# Side-chain replacements in a minibinder against a bacterial UspA domain

The target was a bacterial UspA domain-containing protein.

Target sequence: MTMKVLCPTDGTPHSMQAVVAAAELATKYGAALTICVVNVAHGGGRGPLIHHWSDAEAQKLLDDAVAVAGQNGQSDVHTAIVIDREAASGIVGYAETHQIDHIVMGTGDKRGLSRLVLGSVAADVAARAHCSVTIAR

Starting binder sequence: QTLEEFYAAQNEFAERFREVRDKLRTEEERYAAANEFTARFRELLAMLRSAGGDEEEARGFAEFYDYVLKNILTPEEYREYKRLNQ

Predicted complex (target, then binder):
Amino acid sequence: MTMKVLCPTDGTPHSMQAVVAAAELATKYGAALTICVVNVAHGGGRGPLIHHWSDAEAQKLLDDAVAVAGQNGQSDVHTAIVIDREAASGIVGYAETHQIDHIVMGTGDKRGLSRLVLGSVAADVAARAHCSVTIAR
Amino acid sequence: QTLEEFYAAQNEFAERFREVRDKLRTEEERYAAANEFTARFRELLAMLRSAGGDEEEARGFAEFYDYVLKNILTPEEYREYKRLNQ
Repeated sequence: MTMKVLCPTDGTPHSMQAVVAAAELATKYGAALTICVVNVAHGGGRGPLIHHWSDAEAQKLLDDAVAVAGQNGQSDVHTAIVIDREAASGIVGYAETHQIDHIVMGTGDKRGLSRLVLGSVAADVAARAHCSVTIAR
Repeated sequence: QTLEEFYAAQNEFAERFREVRDKLRTEEERYAAANEFTARFRELLAMLRSAGGDEEEARGFAEFYDYVLKNILTPEEYREYKRLNQ
């Protein structure tokens, strides 16, 4: 049974630290690594959804994270763009649907002002996930 | 004003958000950006209603506008901004 690790990314330095940690974990345990971007959606009614990132931006975030994972021993990673109205729901839902055993994520604070501050997305994922969650620093 | 014109303007609003959100370094810059989005939001909301947009469309755009403010302001700045800009 291959352990499955999920690493959400948003392109911040803290999320790239999480990619490094996830790659190291996957190597140590012989796990399959998936890197995802949750592209938060808004809007309603008859109109199109509004996404946090353009398609090109979301793909670039994935490409950059894949490159970091490759530099850290993980050259054959899976990727996903997850659409959800909330980032934490997107992460938790993906993990449940895909039988993820371990989530590795950054602190979630884009400004990086304190390593002791846990962002609301990371806190929500840790509270709601039915698998192990590691917050990388 | 048509719904298609509104959707194009809404897309430009979202593109502007993506352009600026990682470039705001100071409180002055964050509040200036918030004011820019607030003014444009009010214009576009009026456009949507003139074009016959329903309440669900208006609510969805307002939720995105609120999301934009939360992403460009600190939590403390956001609370104060909402208090002052009811």

All structures and effects on binding described here were computed, and none was measured in the laboratory.

## Helix 2 and the helix 1 arginines

With A46E, in the binder's second helix, the predicted complex seemed about as tightly bound as before. Neither side chain made steady contact with the target, so the added charge had no evident partner. The starting design remained the template, the best design so far, on which each variant was built.

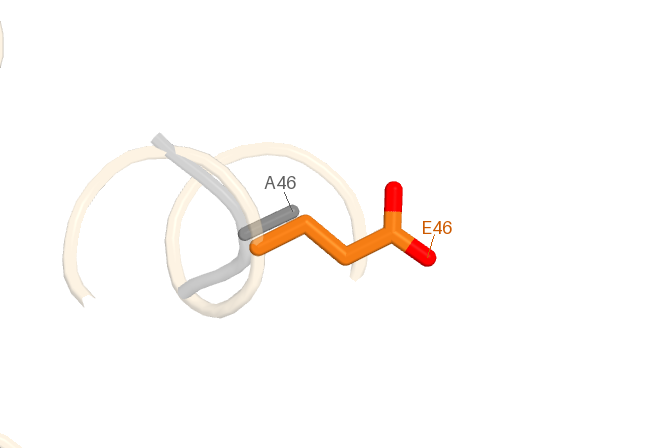
A46E, with no target residue near enough to draw; in the close-ups, old side chains are gray, new ones orange and target residues blue. Only one of the repeated predictions is pictured each time, with dashes for its possible hydrogen bonds; a bond that most other predictions lack is treated as absent in the text.

Predicted binding by the R21K and D22Q variant trailed that of the template. Binder R21, in helix 1, had packed against target H52, hydrogen-bonded to both its side chain and backbone, and formed a salt bridge with target E57. Binder D22, in the following loop, had no steady contact. The variant could not be placed reliably. Lysine keeps the charge but lacks arginine's flat, multiple-donor guanidinium group, a plausible cause, although the two replacements were not separated.

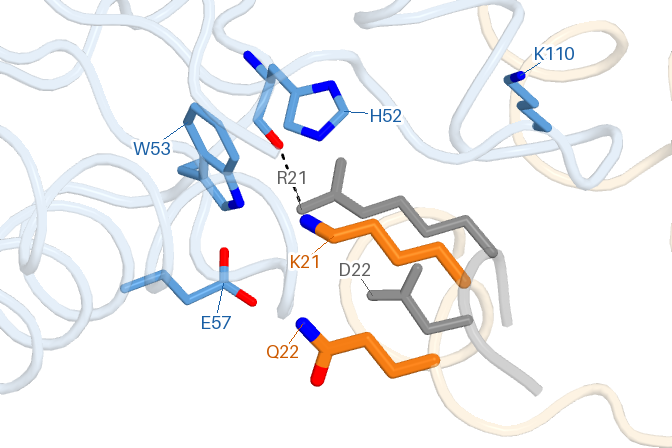
R21K and D22Q, with target H52, W53, E57 and K110.

Within the binder, R18H sharply decreased predicted affinity. R18 had reached from helix 1 to hydrogen-bond with the backbone of target H51 and H52 and lie against W53. Histidine gave no dependable binding geometry, perhaps because it is too short to make those bonds.

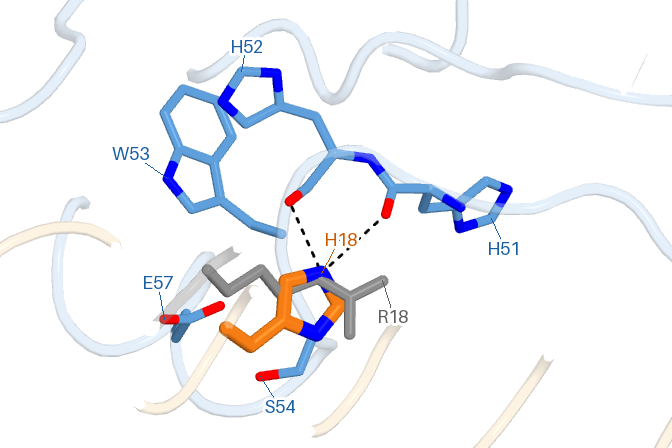
R18H, with target H51, H52, W53, S54 and E57.

R18L also made the binder far worse in the prediction, again leaving its placement uncertain. Leucine offers a nonpolar surface but no side-chain donors. Together, the two replacements suggested that this site needs arginine's combination of reach and hydrogen bonding.

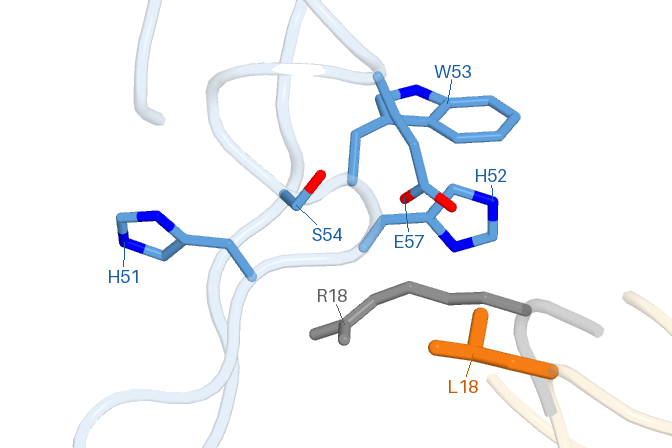
R18L, with target H51, H52, W53, S54 and E57.

## Helix 4 and the contacts with target R46 to I50

Predicted affinity went up with E80R, which was carried into the template. This helix 4 position had no steady target contact before or after the charge reversal, so the contacts did not explain the gain.

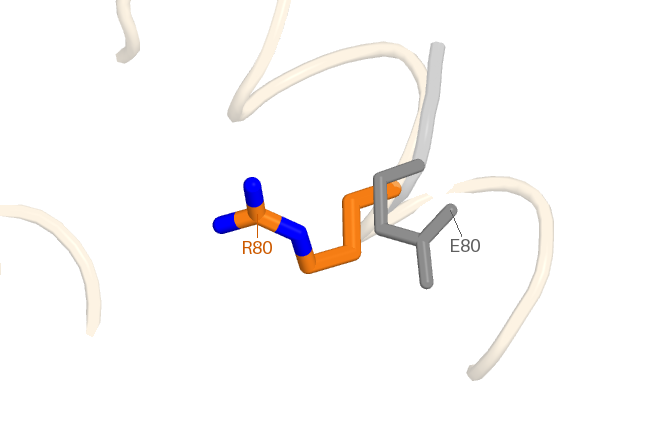
E80R, with no target residue close enough to draw.

Q10R together with F61G was predicted to be unfavorable. In helix 1, arginine kept Q10's packing on target I50 and added a hydrogen bond to the backbone of target P48. In helix 3, glycine removed F61's marginal contact with I50. Meanwhile, target R46 lost its hydrogen bond from the binder's G52 backbone and its packing with binder E57. These losses may have outweighed the new bond, and glycine can destabilize a helix, but neither replacement could be blamed alone.

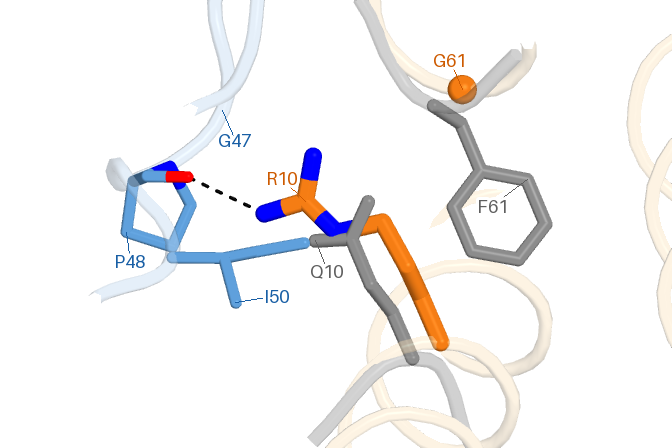
Q10R and F61G, with target G47, P48 and I50.

With D22N and D54E, the modelled complex seemed more loosely bound. Binder position 22 still had no steady contact. Binder D54, in the loop before helix 3, had formed a salt bridge with target R46, whereas glutamate only packed against it. The bonds from binder G52 to R46 and from binder E57 to the backbone of target G47 also disappeared. The longer side chain may have fitted this corner poorly despite its conserved charge.

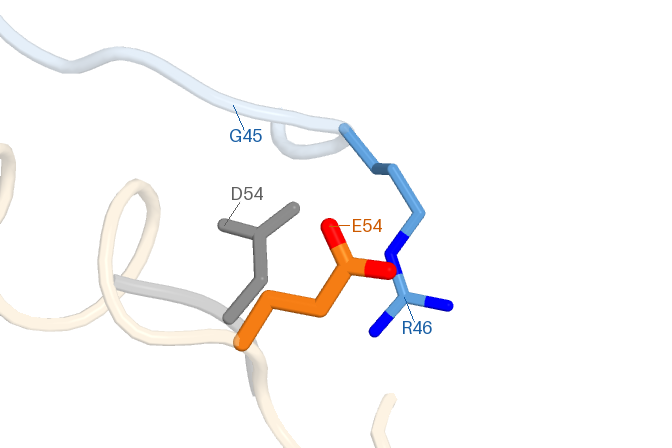
D54E, with target G45 and R46.

Computed binding by the Q10M variant fell below the template's. Methionine packed on target P48 as well as I50, but the binder's G52 again lost its bond to target R46. Extra nonpolar contact apparently did not compensate for a disturbance further along the target loop.

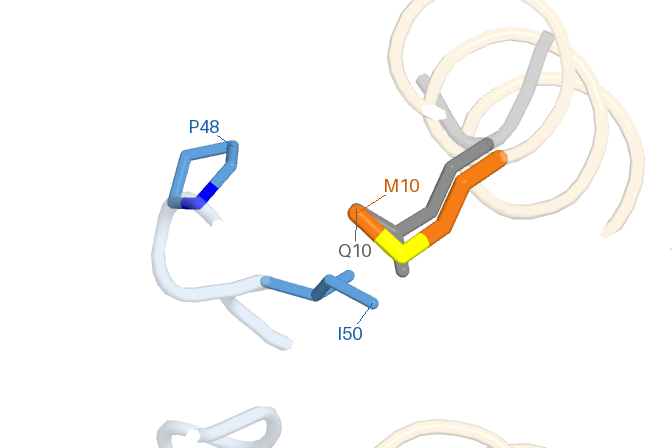
Q10M, with target P48 and I50.

## Helices 1 and 3 along the target loop

Combining Y7Q and F64V greatly decreased predicted affinity. Binder Y7, in helix 1, had packed on target G47 and P48 and hydrogen-bonded to the G47 backbone. Binder F64, in helix 3, had rested against target H42 and I50. No reliable arrangement emerged for the variant. Removing both rings probably stripped away much of the surface supporting the loop, though their separate shares were unknown.

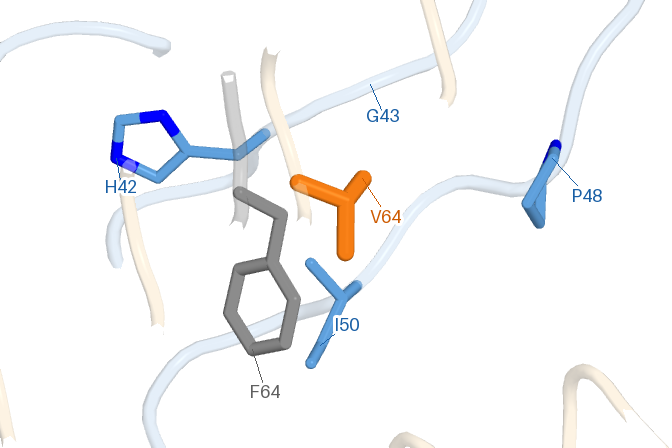
F64V, with target H42, G43, P48 and I50.

E56Q left the binder's expected affinity about the same, and the template was kept. Both side chains packed from helix 3 against target G45, suggesting that this contact did not require a negative charge.

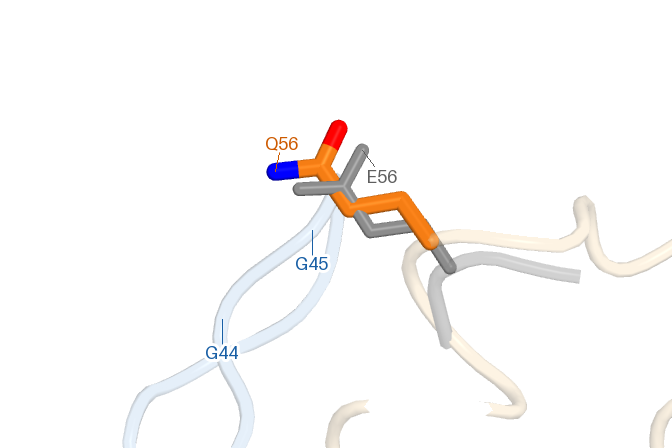
E56Q, with target G44 and G45.

Predicted affinity dropped steeply with Q10E, and the binder could not be positioned with confidence. Glutamate is close to glutamine in shape, but would put a charge beside the nonpolar target I50. Since the arginine and methionine variants had also fared worse, binder position 10 seemed to prefer a neutral, polar side chain.

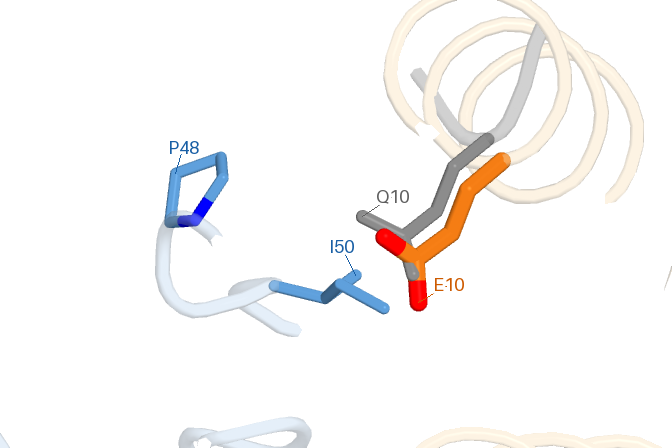
Q10E, with target P48 and I50.

The binder's E57V replacement was judged unfavorable in the prediction. This helix 3 glutamate had formed a salt bridge with target R46, hydrogen-bonded to the backbone of R46 and G47, and packed on G45 and R46. Valine only grazed target G44 and R46, the binder shifted, and its G52 bond was lost. The carboxylate therefore appeared to anchor this end of the loop.

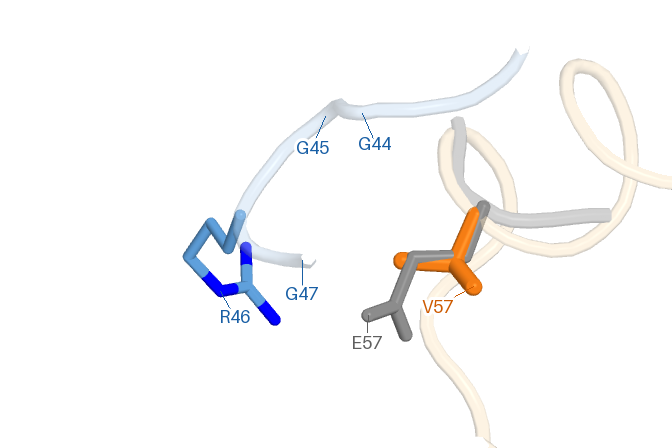
Binder E57V, with target G44, G45, R46 and G47.

With F64W and Y67R, the predicted complex seemed far more loosely bound. Alongside F64's contacts with target H42 and I50, binder Y67 in helix 3 had packed on target V40, H42 and H52 and hydrogen-bonded to H52. The variant's placement was unreliable. Tryptophan may have crowded the site, or arginine may have substituted poorly for the ring by the histidines.

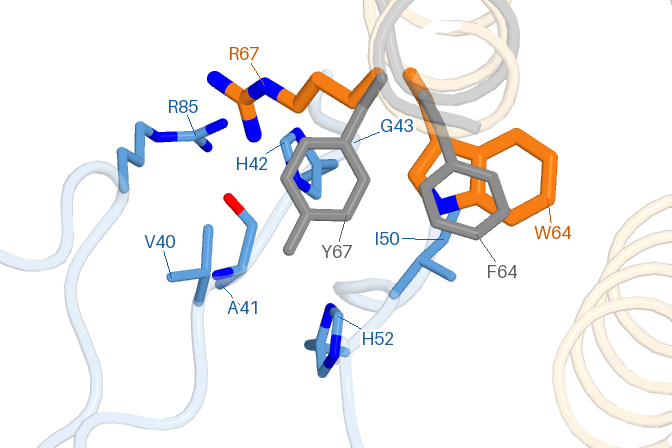
F64W and Y67R laid onto the earlier design's pose, with target V40, A41, H42, G43, I50, H52 and R85.

## The rim and the aromatic face

Predicted binding by the F6Y and D54T variant surpassed the template's, and both replacements were carried forward. Binder position 6, in helix 1, had no steady contact with either ring. Threonine gave up D54's salt bridge and only brushed target R46, and binder E57 lost its bond to target G47. In helix 3, however, F61 now packed on target I50, while E63 packed on target H42 and formed a salt bridge with target R85. Better seating of that helix may explain the gain, which could not be assigned to either replacement. The D54 salt bridge was evidently dispensable here.

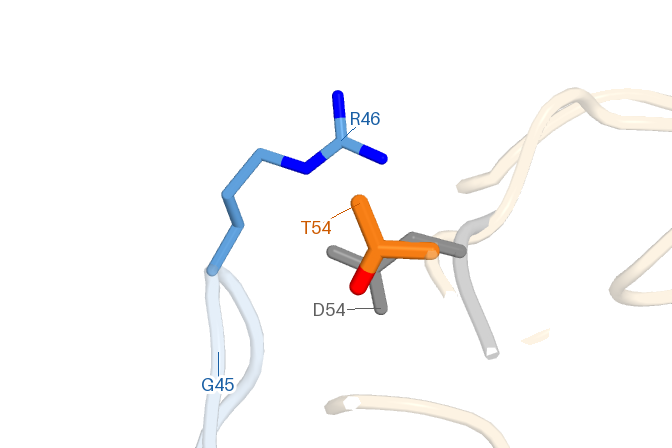
D54T, with target G45 and R46.

E56F with F64R markedly lowered predicted affinity, and the binder adopted a different pose. E56 had packed on target G45 and bonded to its backbone; phenylalanine instead met target A21, V104, T134 and A136. Arginine left F64's site at H42 and I50, bonding to the backbone of target A126, A129 and C131 and packing on A126 and V133. Placing a charge at an aromatic packing site may have disfavored the original pose, though E56F could also have contributed.

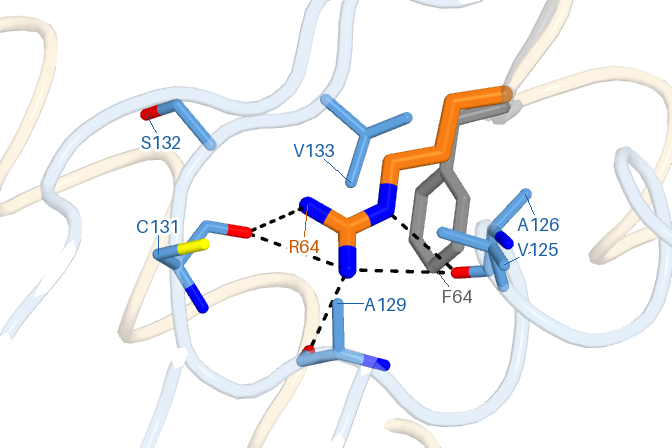
F64R, with the old binder laid onto the new pose beside target V125, A126, A129, C131, S132 and V133.

N11E improved the binder in the prediction and joined the template. Neither residue at this helix 1 position contacted the target steadily. Glutamate generally favors helices more than asparagine does, but the contacts themselves offered no explanation.

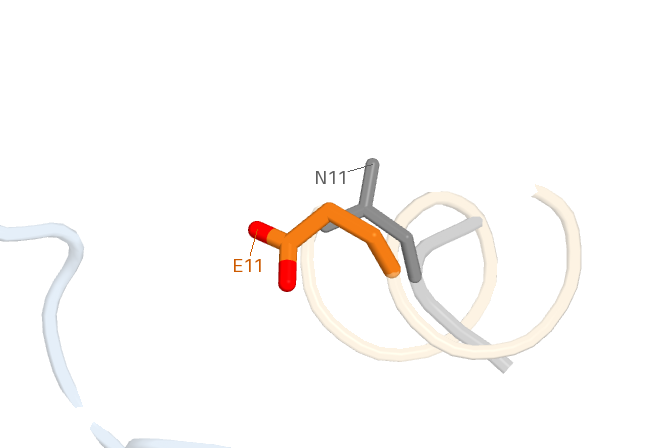
N11E, with no target residue close enough to draw.

Predicted affinity fell heavily with Y7E and N71T. Glutamate still packed on target G47 and P48 but lost Y7's hydrogen bond to the G47 backbone. Binder position 71, in helix 3, remained only marginally in contact with target H52. Binder E57 lost its bond to the backbone of target R46, while binder L3 gained packing on R46 and binder R21 a salt bridge with target E57. Losing the tyrosine's ring and hydroxyl was the likelier cause, although it was not isolated.

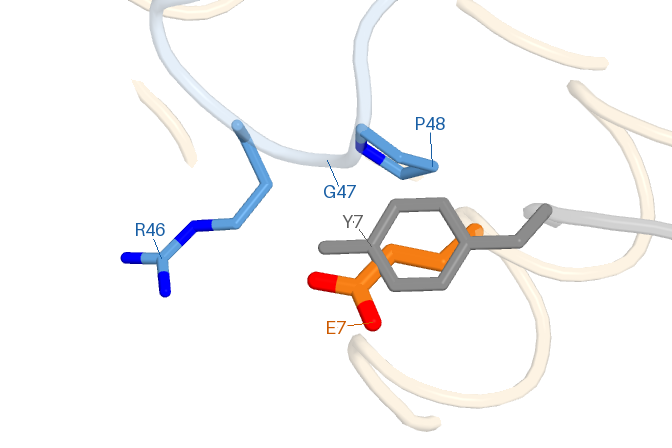
Y7E, with target R46, G47 and P48.

## What the target wants from a binder

The best design carried F6Y, N11E, D54T and E80R. It was predicted to bind far better than the starting design, with a confidently modelled interface.

Final binder sequence: QTLEEYYAAQEEFAERFREVRDKLRTEEERYAAANEFTARFRELLAMLRSAGGTEEEARGFAEFYDYVLKNILTPEEYRRYKRLNQ

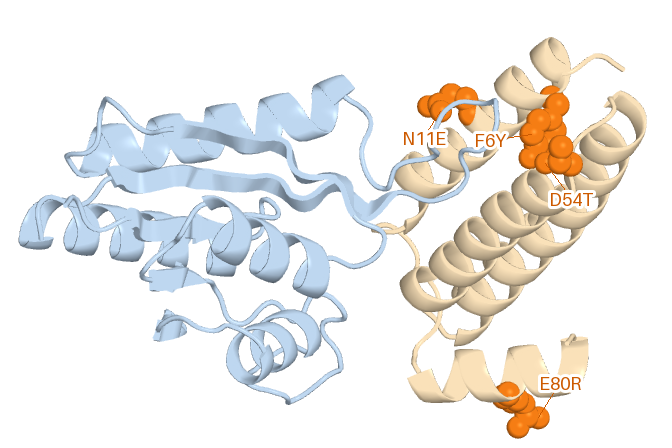
The final complex, with the target pale blue, the binder pale orange and side chains that differ from the start as orange spheres.

The predictions favored a binder that holds the target loop from H42 to S54 with both hydrogen bonds and aromatic packing. Around target H52, they favored arginine at binder position 18 and probably 21 to bond with the backbone, flanked by F17 and Y67. At target R46, they favored the binder's E57 carboxylate, and every variant seen to lose the G52 backbone bond fared worse.

Between these anchors, the preferred binder had neutral Q10 against target I50, Y7 over G47 and P48, and F64 against H42 and I50, supported by F61 and by E63 reaching target R85. The evidence for the aromatic residues came only from paired replacements.

The predictions argued against shortening R18, putting a charge or methionine at binder position 10, removing E57's carboxylate, or replacing the contacting rings. Binder position 56 tolerated glutamine, and the gains came from positions with little or no direct contact in the final complex, leaving the central side chains unchanged.